The starting design is a 64-residue helical minibinder with this sequence: DYDQYLPDFQKHPEEFRRIVAYIIEATDRFAAENPGASEDEIDEFFLELEPEAMEWFRENIVAQ

Its target is an EVE domain-containing protein: MAYWLMKSEPEAYSWEQLVKDGSTEWDGVRNNAARLHLKAMVPGDQALFYHSGDARAVVGIMEISRGPQADGADGQWVSVQVKPVAPLAKPVTLKEMKAEPRLAEMQMIRQSRLSVSPVTDAEWAVLTGLAKG

Predicted starting complex, target first:
């Protein structure tokens, strides 16, 4: 099992909307590095739902419910299906993440433009620990 | 039921993740060594490297 972080602008698709929908296709990813990360996902992997834009916080945990399949006609892009697992007890802001030395090498911190990035087991434990208070 | 037919990268997820990390790390080095490179030039480097890395994956991981 692997861990991920996936970004969505809340005005486009929020954590609250995912909870309401029960699941969604995580489609429309058109960055080459993010595409390869999606291809590396397997069902049962978990991901942090990150609100981008002005919100800039991790707000929930979701699960990959279906692995990568074609997204669009060209064959190079993929999407996965996700479902909500649980909201975080409190959001973990980007500011809090950047202030945490144990997250300094996290891919999302190093390359903030990526909408899909890996999270190590150690980073996941730190992040979910911050969500508790 | 077509979902029984898994692509090769889903059959070898740990190995595939290593190949992805290699591609991304090499691309980051290219960008650091070429600070004047545009986003398009960095993306072109990525797209030239990716098929070579996937060929290696196919020959050395999948074909085994």
């Amino acid at each position: 099992m692997a861990y991920w972080l996936m970004k969505s602008e809340p005005e486009a698709y929020s954590w609250e909307q995912l909870v309401k929908d029960g699941s969604t296709e995580w489609d429309g990813v058109r960055n080459n590095a993010a595409r390869l990360h999606l291809k590396a996902m397997v069902p049962g992997d978990q991901a942090l739902f990150y609100h981008s834009g002005d919100a800039r916080a991790v707000v929930g945990i979701m699960e990959i419910s279906r692995g990568p399949q074609a997204d669009g006609a060209d064959g190079q892009w993929v999407s996965v299906q996700v479902k909500p697992v649980a909201p975080l007890a409190k959001p973990v802001t980007l500011k809090e993440m950047k202030a945490e030395p144990r997250l300094a090498e996290m891919q999302m911190i190093r390359q903030s433009r990526l909408s899909v990035s890996p999270v190590t087991d150690a980073e996941w434990a730190v992040l979910t620990g911050l969500a508790k208070g | 039921d077509y979902d029984q037919y898994l692509p090769d990268f889903q059959k070898h997820p740990e190995e595939f993740r290593r190949i992805v990390a290699y591609i991304i790390e090499a691309t980051d080095r290219f960008a650091a060594e070429n600070p004047g490179a545009s986003e398009d030039e960095i993306d072109e480097f990525f797209l030239e490297l990716e098929p070579e890395a996937m060929e290696w994956f196919r020959e050395n991981i999948v074909a085994q």

The binder's second and third helices lie against a target helix. Binder V20, F46 and M54 gather around target L36, while binder I24 rests on target A33 and H37, and binder F16 on target K39 and A40. Binder E50 forms a salt bridge with target R35. From the binder's first helix, F9 and Q10 reach a target loop at P68.

All structures and outcomes here are computed predictions about the interface, not measurements. Each round alters the template, meaning the best design so far, and is compared with it.

## Round 1: I24Y

The model's output for I24Y is greatly impaired binding. Isoleucine fits against target A33 and H37, and the larger tyrosine may not have room there. The variant cannot be placed reliably, so crowding remains an inference.

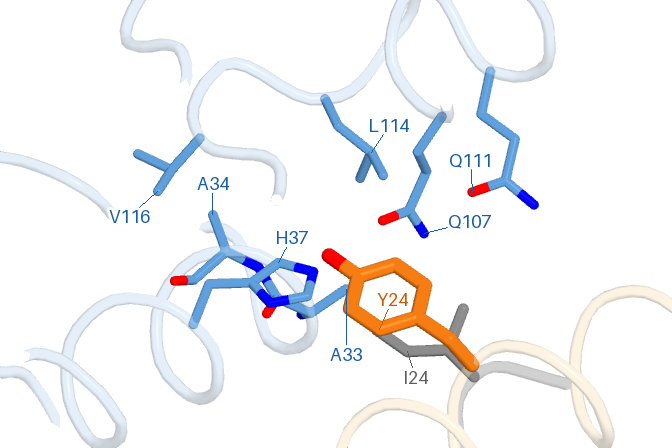
I24Y near target A33, H37, Q107 and Q111, with the old side chain gray, the new one orange and target residues blue. Dashes in these pictures mark polar contacts in a single prediction; the text goes by what most predictions agree on, which may be fewer bonds.

## Round 2: V20Y

Once V20Y is in the sequence, predicted affinity is far lower. The compact valine in helix 2 sits directly on target L36, where an aromatic ring could hold the helices apart. No dependable complex emerges to confirm this.

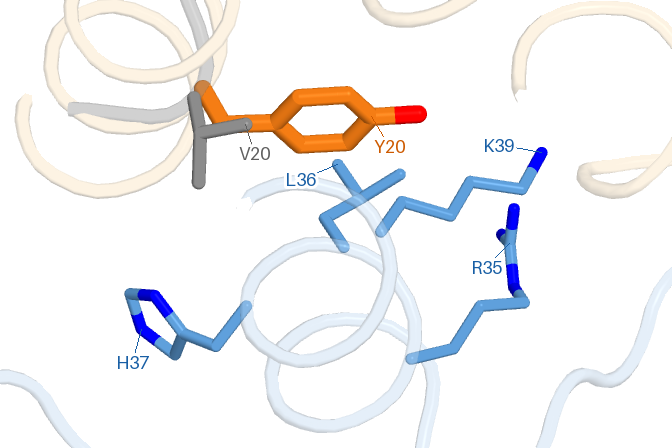
V20Y laid onto the template's pose, near target R35, L36, H37 and K39.

## Round 3: P13W

Following P13W, the binder is predicted to bind about as strongly as before. Proline, early in helix 2, touches target V42, whereas tryptophan reaches target A2, W4 and P118. The binder shifts, and among other changes its R17 leaves target W4. Gains and losses seem to cancel, and the template stays.

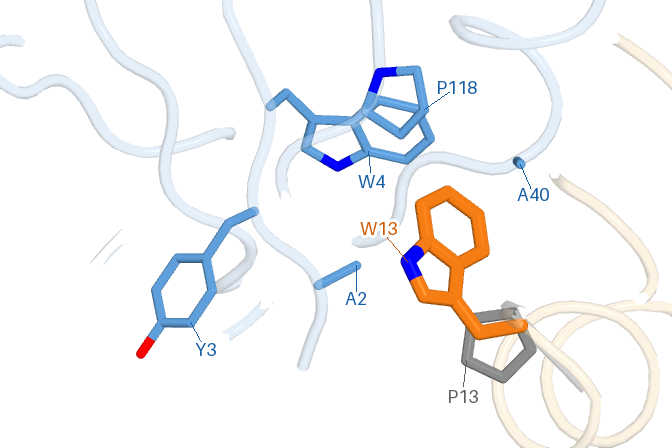
P13W near target A2, W4 and P118, with the old binder laid onto the new pose.

## Round 4: I24V

I24V is expected to improve binding, and it enters the template. Valine, one carbon smaller, only grazes target A33, H37 and Q107, where isoleucine pressed on the first two. Together with the tyrosine result, this suggests a tight spot that suits a small hydrophobic side chain.

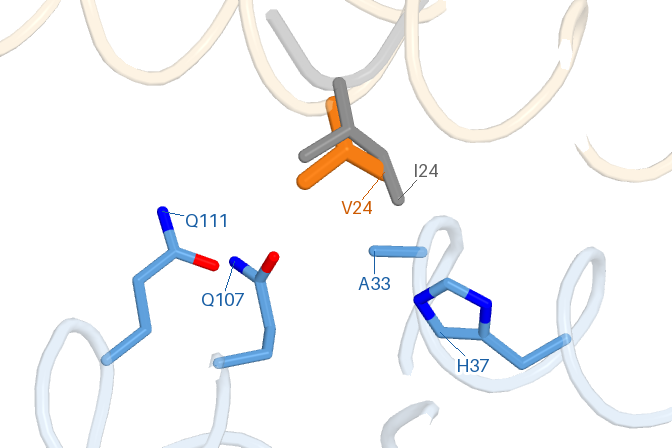
I24V beside target A33, H37, Q107 and Q111.

## Round 5: Q10D and F16Y

Q10D with F16Y: a worse binder in the model. Position 10 trades a light touch on target P68 for one on V42. Binder Y16 keeps target A40 and hydrogen-bonds to the L36 backbone, but gives up K39. The binder shifts, taking its R17 off target A2 and W4. Neither substitution can be blamed alone.

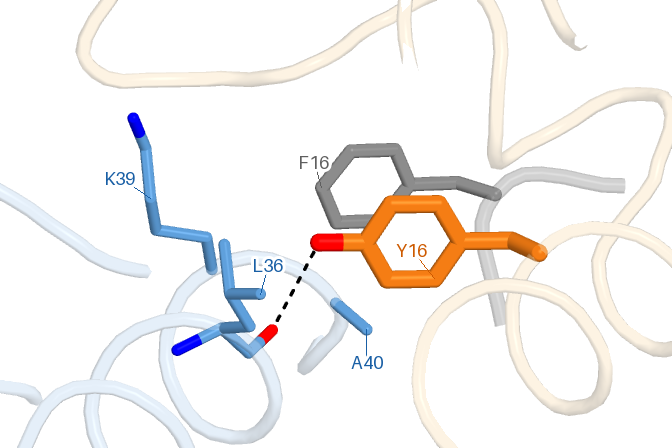
F16Y beside target L36, K39 and A40.

## Round 6: V24D and E50R

For V24D with E50R, the model reports severely impaired binding. There is no trustworthy pose, but chemistry offers two suspects. Aspartate brings a charge into the close quarters by target A33, and arginine replaces the salt bridge to target R35 with a likely repulsion.

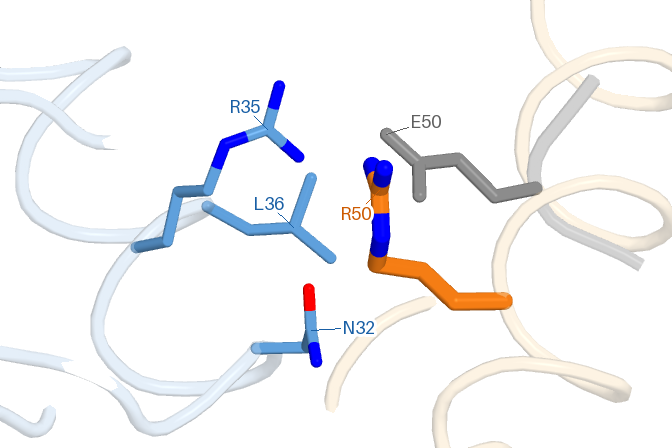
E50R near target N32, R35 and L36.

## Round 7: Y5E, H12N and M54A

Once Y5E, H12N and M54A are in place, computed affinity is lower. Binder positions 5 and 12 make no lasting contact before or after, while alanine loses methionine's reach to target L36. The pose shifts: binder D3 pairs with target K39, but binder D28 loses its hydrogen bond to target Q111. The individual effects cannot be separated.

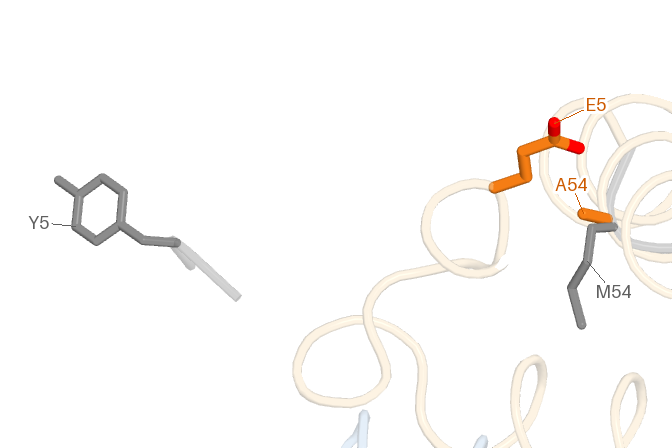
M54A and Y5E, with the old binder laid onto the new pose.

## Round 8: Q10F

Following Q10F, the modelled binder holds the target more weakly. Glutamine brushes target P68, whereas phenylalanine finds no steady partner. Leaving a hydrophobic ring unpaired may cost more than binder R17 gains from a new hydrogen bond to the target's A40 backbone.

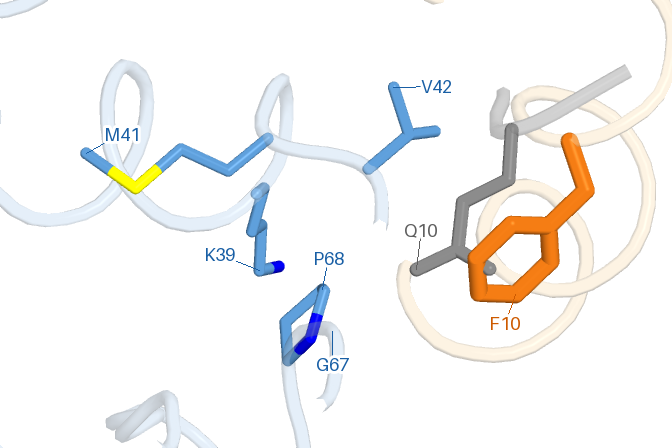
Q10F near target K39, M41, V42 and P68.

## Round 9: F9N, H12N and P51A

F9N, H12N and P51A together are expected to improve binding greatly, and all three join the template. Where binder F9 leaned on target K39, N9 hydrogen-bonds to its backbone. Binder Q10 now bonds to the backbone of target K39 and M41, although binder M54 leaves target L36.

The smaller residue at position 9 plausibly lets helix 1 settle closer. Positions 12 and 51 have no steady target contact, but they could matter indirectly, since replacing proline often steadies a helix.

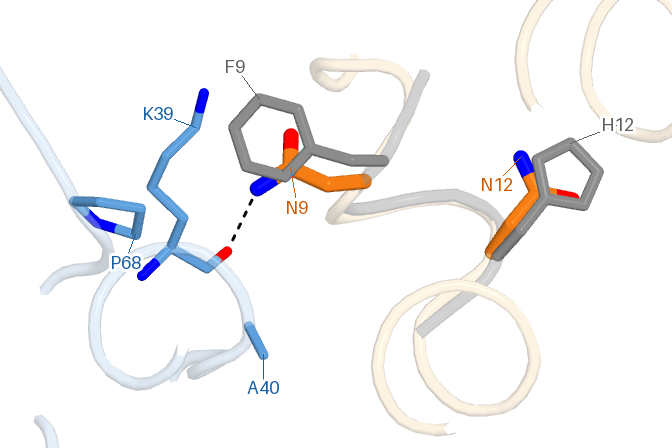
F9N and H12N, with target K39, A40 and P68.

## Round 10: Q10N

Q10N: a worse predicted binder. Asparagine keeps the amide but is one carbon shorter, apparently too short to bond with the backbone of target K39 and M41. It merely skims that surface, and binder N9 loses its own bond to K39. Reach seems to matter as well as chemistry.

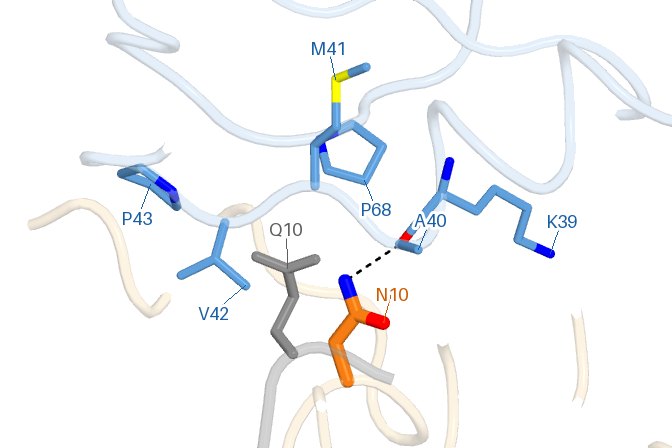
Q10N beside target K39, M41, V42 and P68.

## Round 11: Q10P, V20F and E50R

Model output for Q10P, V20F and E50R shows sharply impaired binding. With no reliable complex, each is a possible cause. Proline cannot make glutamine's side-chain hydrogen bonds, phenylalanine puts a ring against target L36, and arginine faces the like charge of target R35.

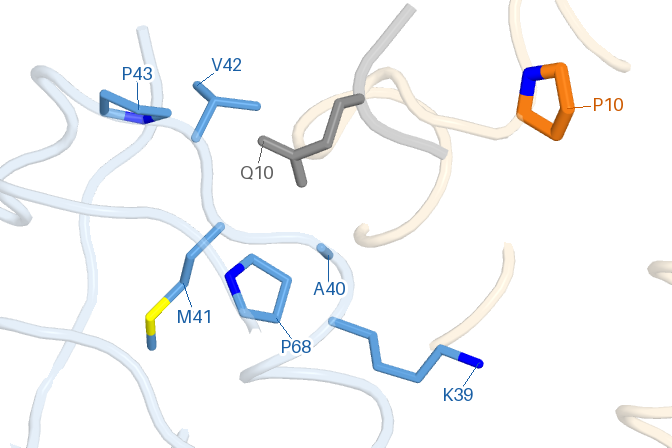
Q10P laid onto the template's pose, near target K39, M41, V42 and P68.

## Round 12: P13S, I23L and F46I

With P13S, I23L and F46I in the sequence, predicted affinity is much lower. Locally the changes look mild: serine loses a faint contact with target V42, leucine meets target L36 more fully, and isoleucine keeps phenylalanine's partners, target N32, A33 and L36. However, the binder shifts, and its N9 and Q10 lose their bonds to the target backbone, which may explain the drop.

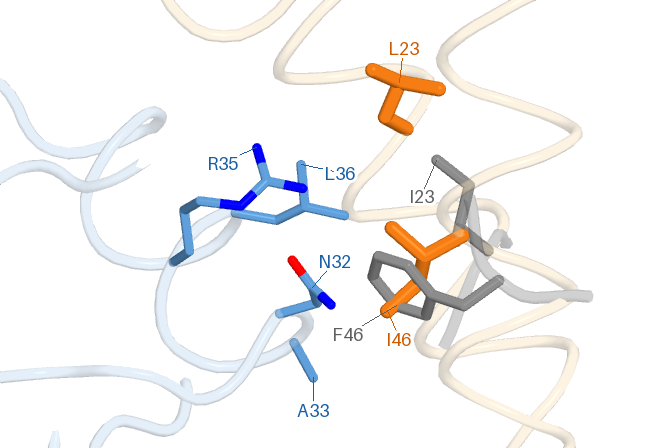
F46I and I23L beside target N32, A33, R35 and L36.

## Round 13: Q10N, V24G and L47H

Following Q10N, V24G and L47H, the binder is predicted to bind far more weakly. It has no dependable placement to inspect. Q10N is already unfavorable alone, glycine may loosen helix 2, and histidine replaces a leucine on the fringe of target N32 and R35.

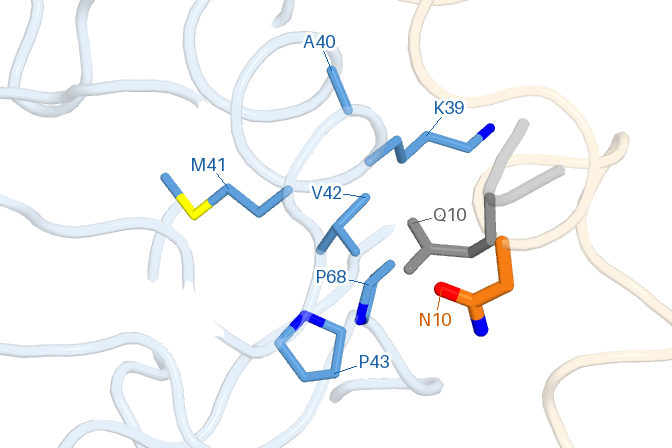
Q10N near target K39, M41, V42 and P68.

## Round 14: N9F and E50V

N9F with E50V is expected to weaken binding severely. Phenylalanine cannot supply asparagine's hydrogen bond to target K39, and valine cannot pair with target R35. Losing polar anchors on separate helices may be why the model finds no convincing pose.

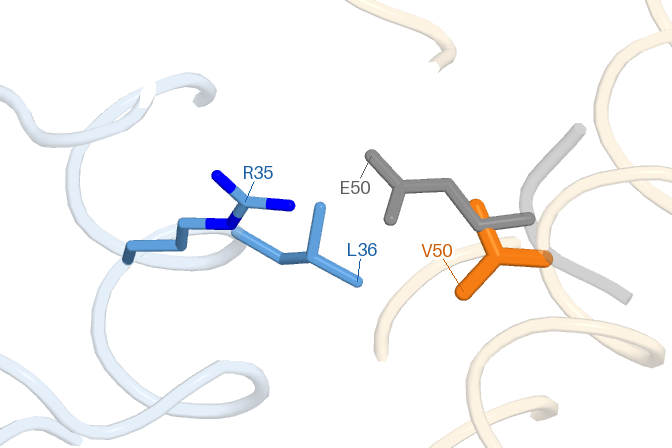
E50V beside target R35 and L36.

## Round 15: N9E and F16W

N9E with F16W: a much worse binder by prediction. Binder E9 exchanges the backbone bond to target K39 for a salt bridge. Binder W16 leaves K39, lies on target L36 and A40, and bonds to the L36 backbone. These contacts look reasonable and do not explain so large a loss.

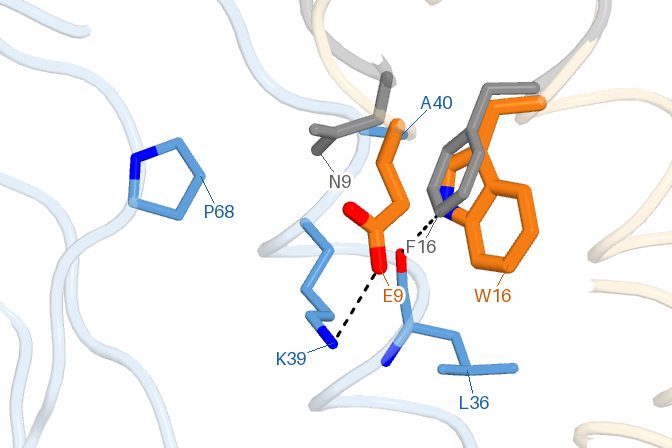
F16W and N9E with target L36, K39, A40 and P68.

## Round 16: Y5E and P7S

For Y5E with P7S, the model returns improved binding, and both are kept. Binder E5 forms a salt bridge with target K39 where tyrosine had no steady partner, while position 7 still has none. Binder Y2 now settles on target K39, A70 and G75, apparently helping to outweigh the bonds that binder N9 and Q10 lose to the K39 backbone. Y5E makes no such bridge in round 7, so its role seems to depend on the surrounding sequence.

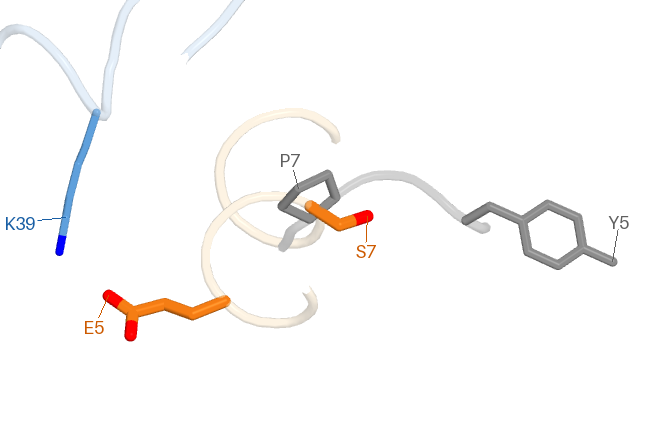
Y5E and P7S with target K39, the old binder laid onto the new pose.

## What the target wants

The best design carries Y5E, P7S, F9N, H12N, I24V and P51A. Its interface is confidently modelled, and it is predicted to bind far better than the start. Its sequence is: DYDQELSDNQKNPEEFRRIVAYIVEATDRFAAENPGASEDEIDEFFLELEAEAMEWFRENIVAQ

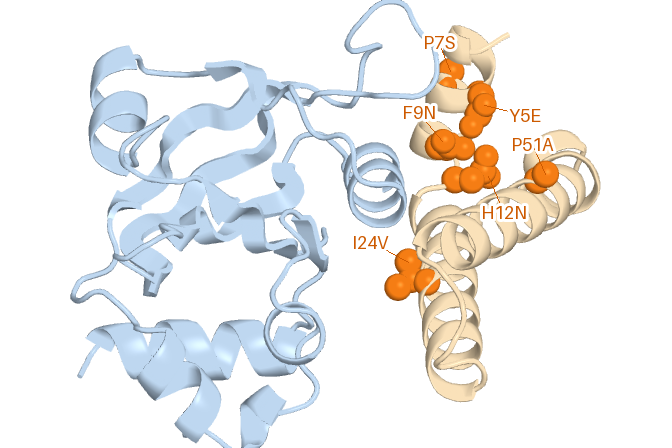
The final complex, with the target pale blue, the binder pale orange and side chains that differ from the start as orange spheres.

The predictions favor a hydrophobic patch around target L36, supplied by binder V20, I23 and F46, with binder F16 covering target K39 and A40. Compact valines suit positions 20 and 24. Around that patch, binder E50 offers an acid to target R35, binder D28 hydrogen-bonds to target Q111, and binder R17 lies on target A2 and W4.

In helix 1, the favored design has a glutamine at 10, long enough to reach the target's M41 backbone, a small polar residue at 9 and an acid at 5 facing target K39. Binder Y2 and L6 cover the target loop around V78, with Y2 also bonding to the backbone of target Q76.

The predictions argue against aromatic bulk at binder positions 20 and 24, and against a shorter or aromatic residue at 10. Removing the acid at 50 or enlarging the ring at 16 also looks unfavorable, although those substitutions appear only in combination with others.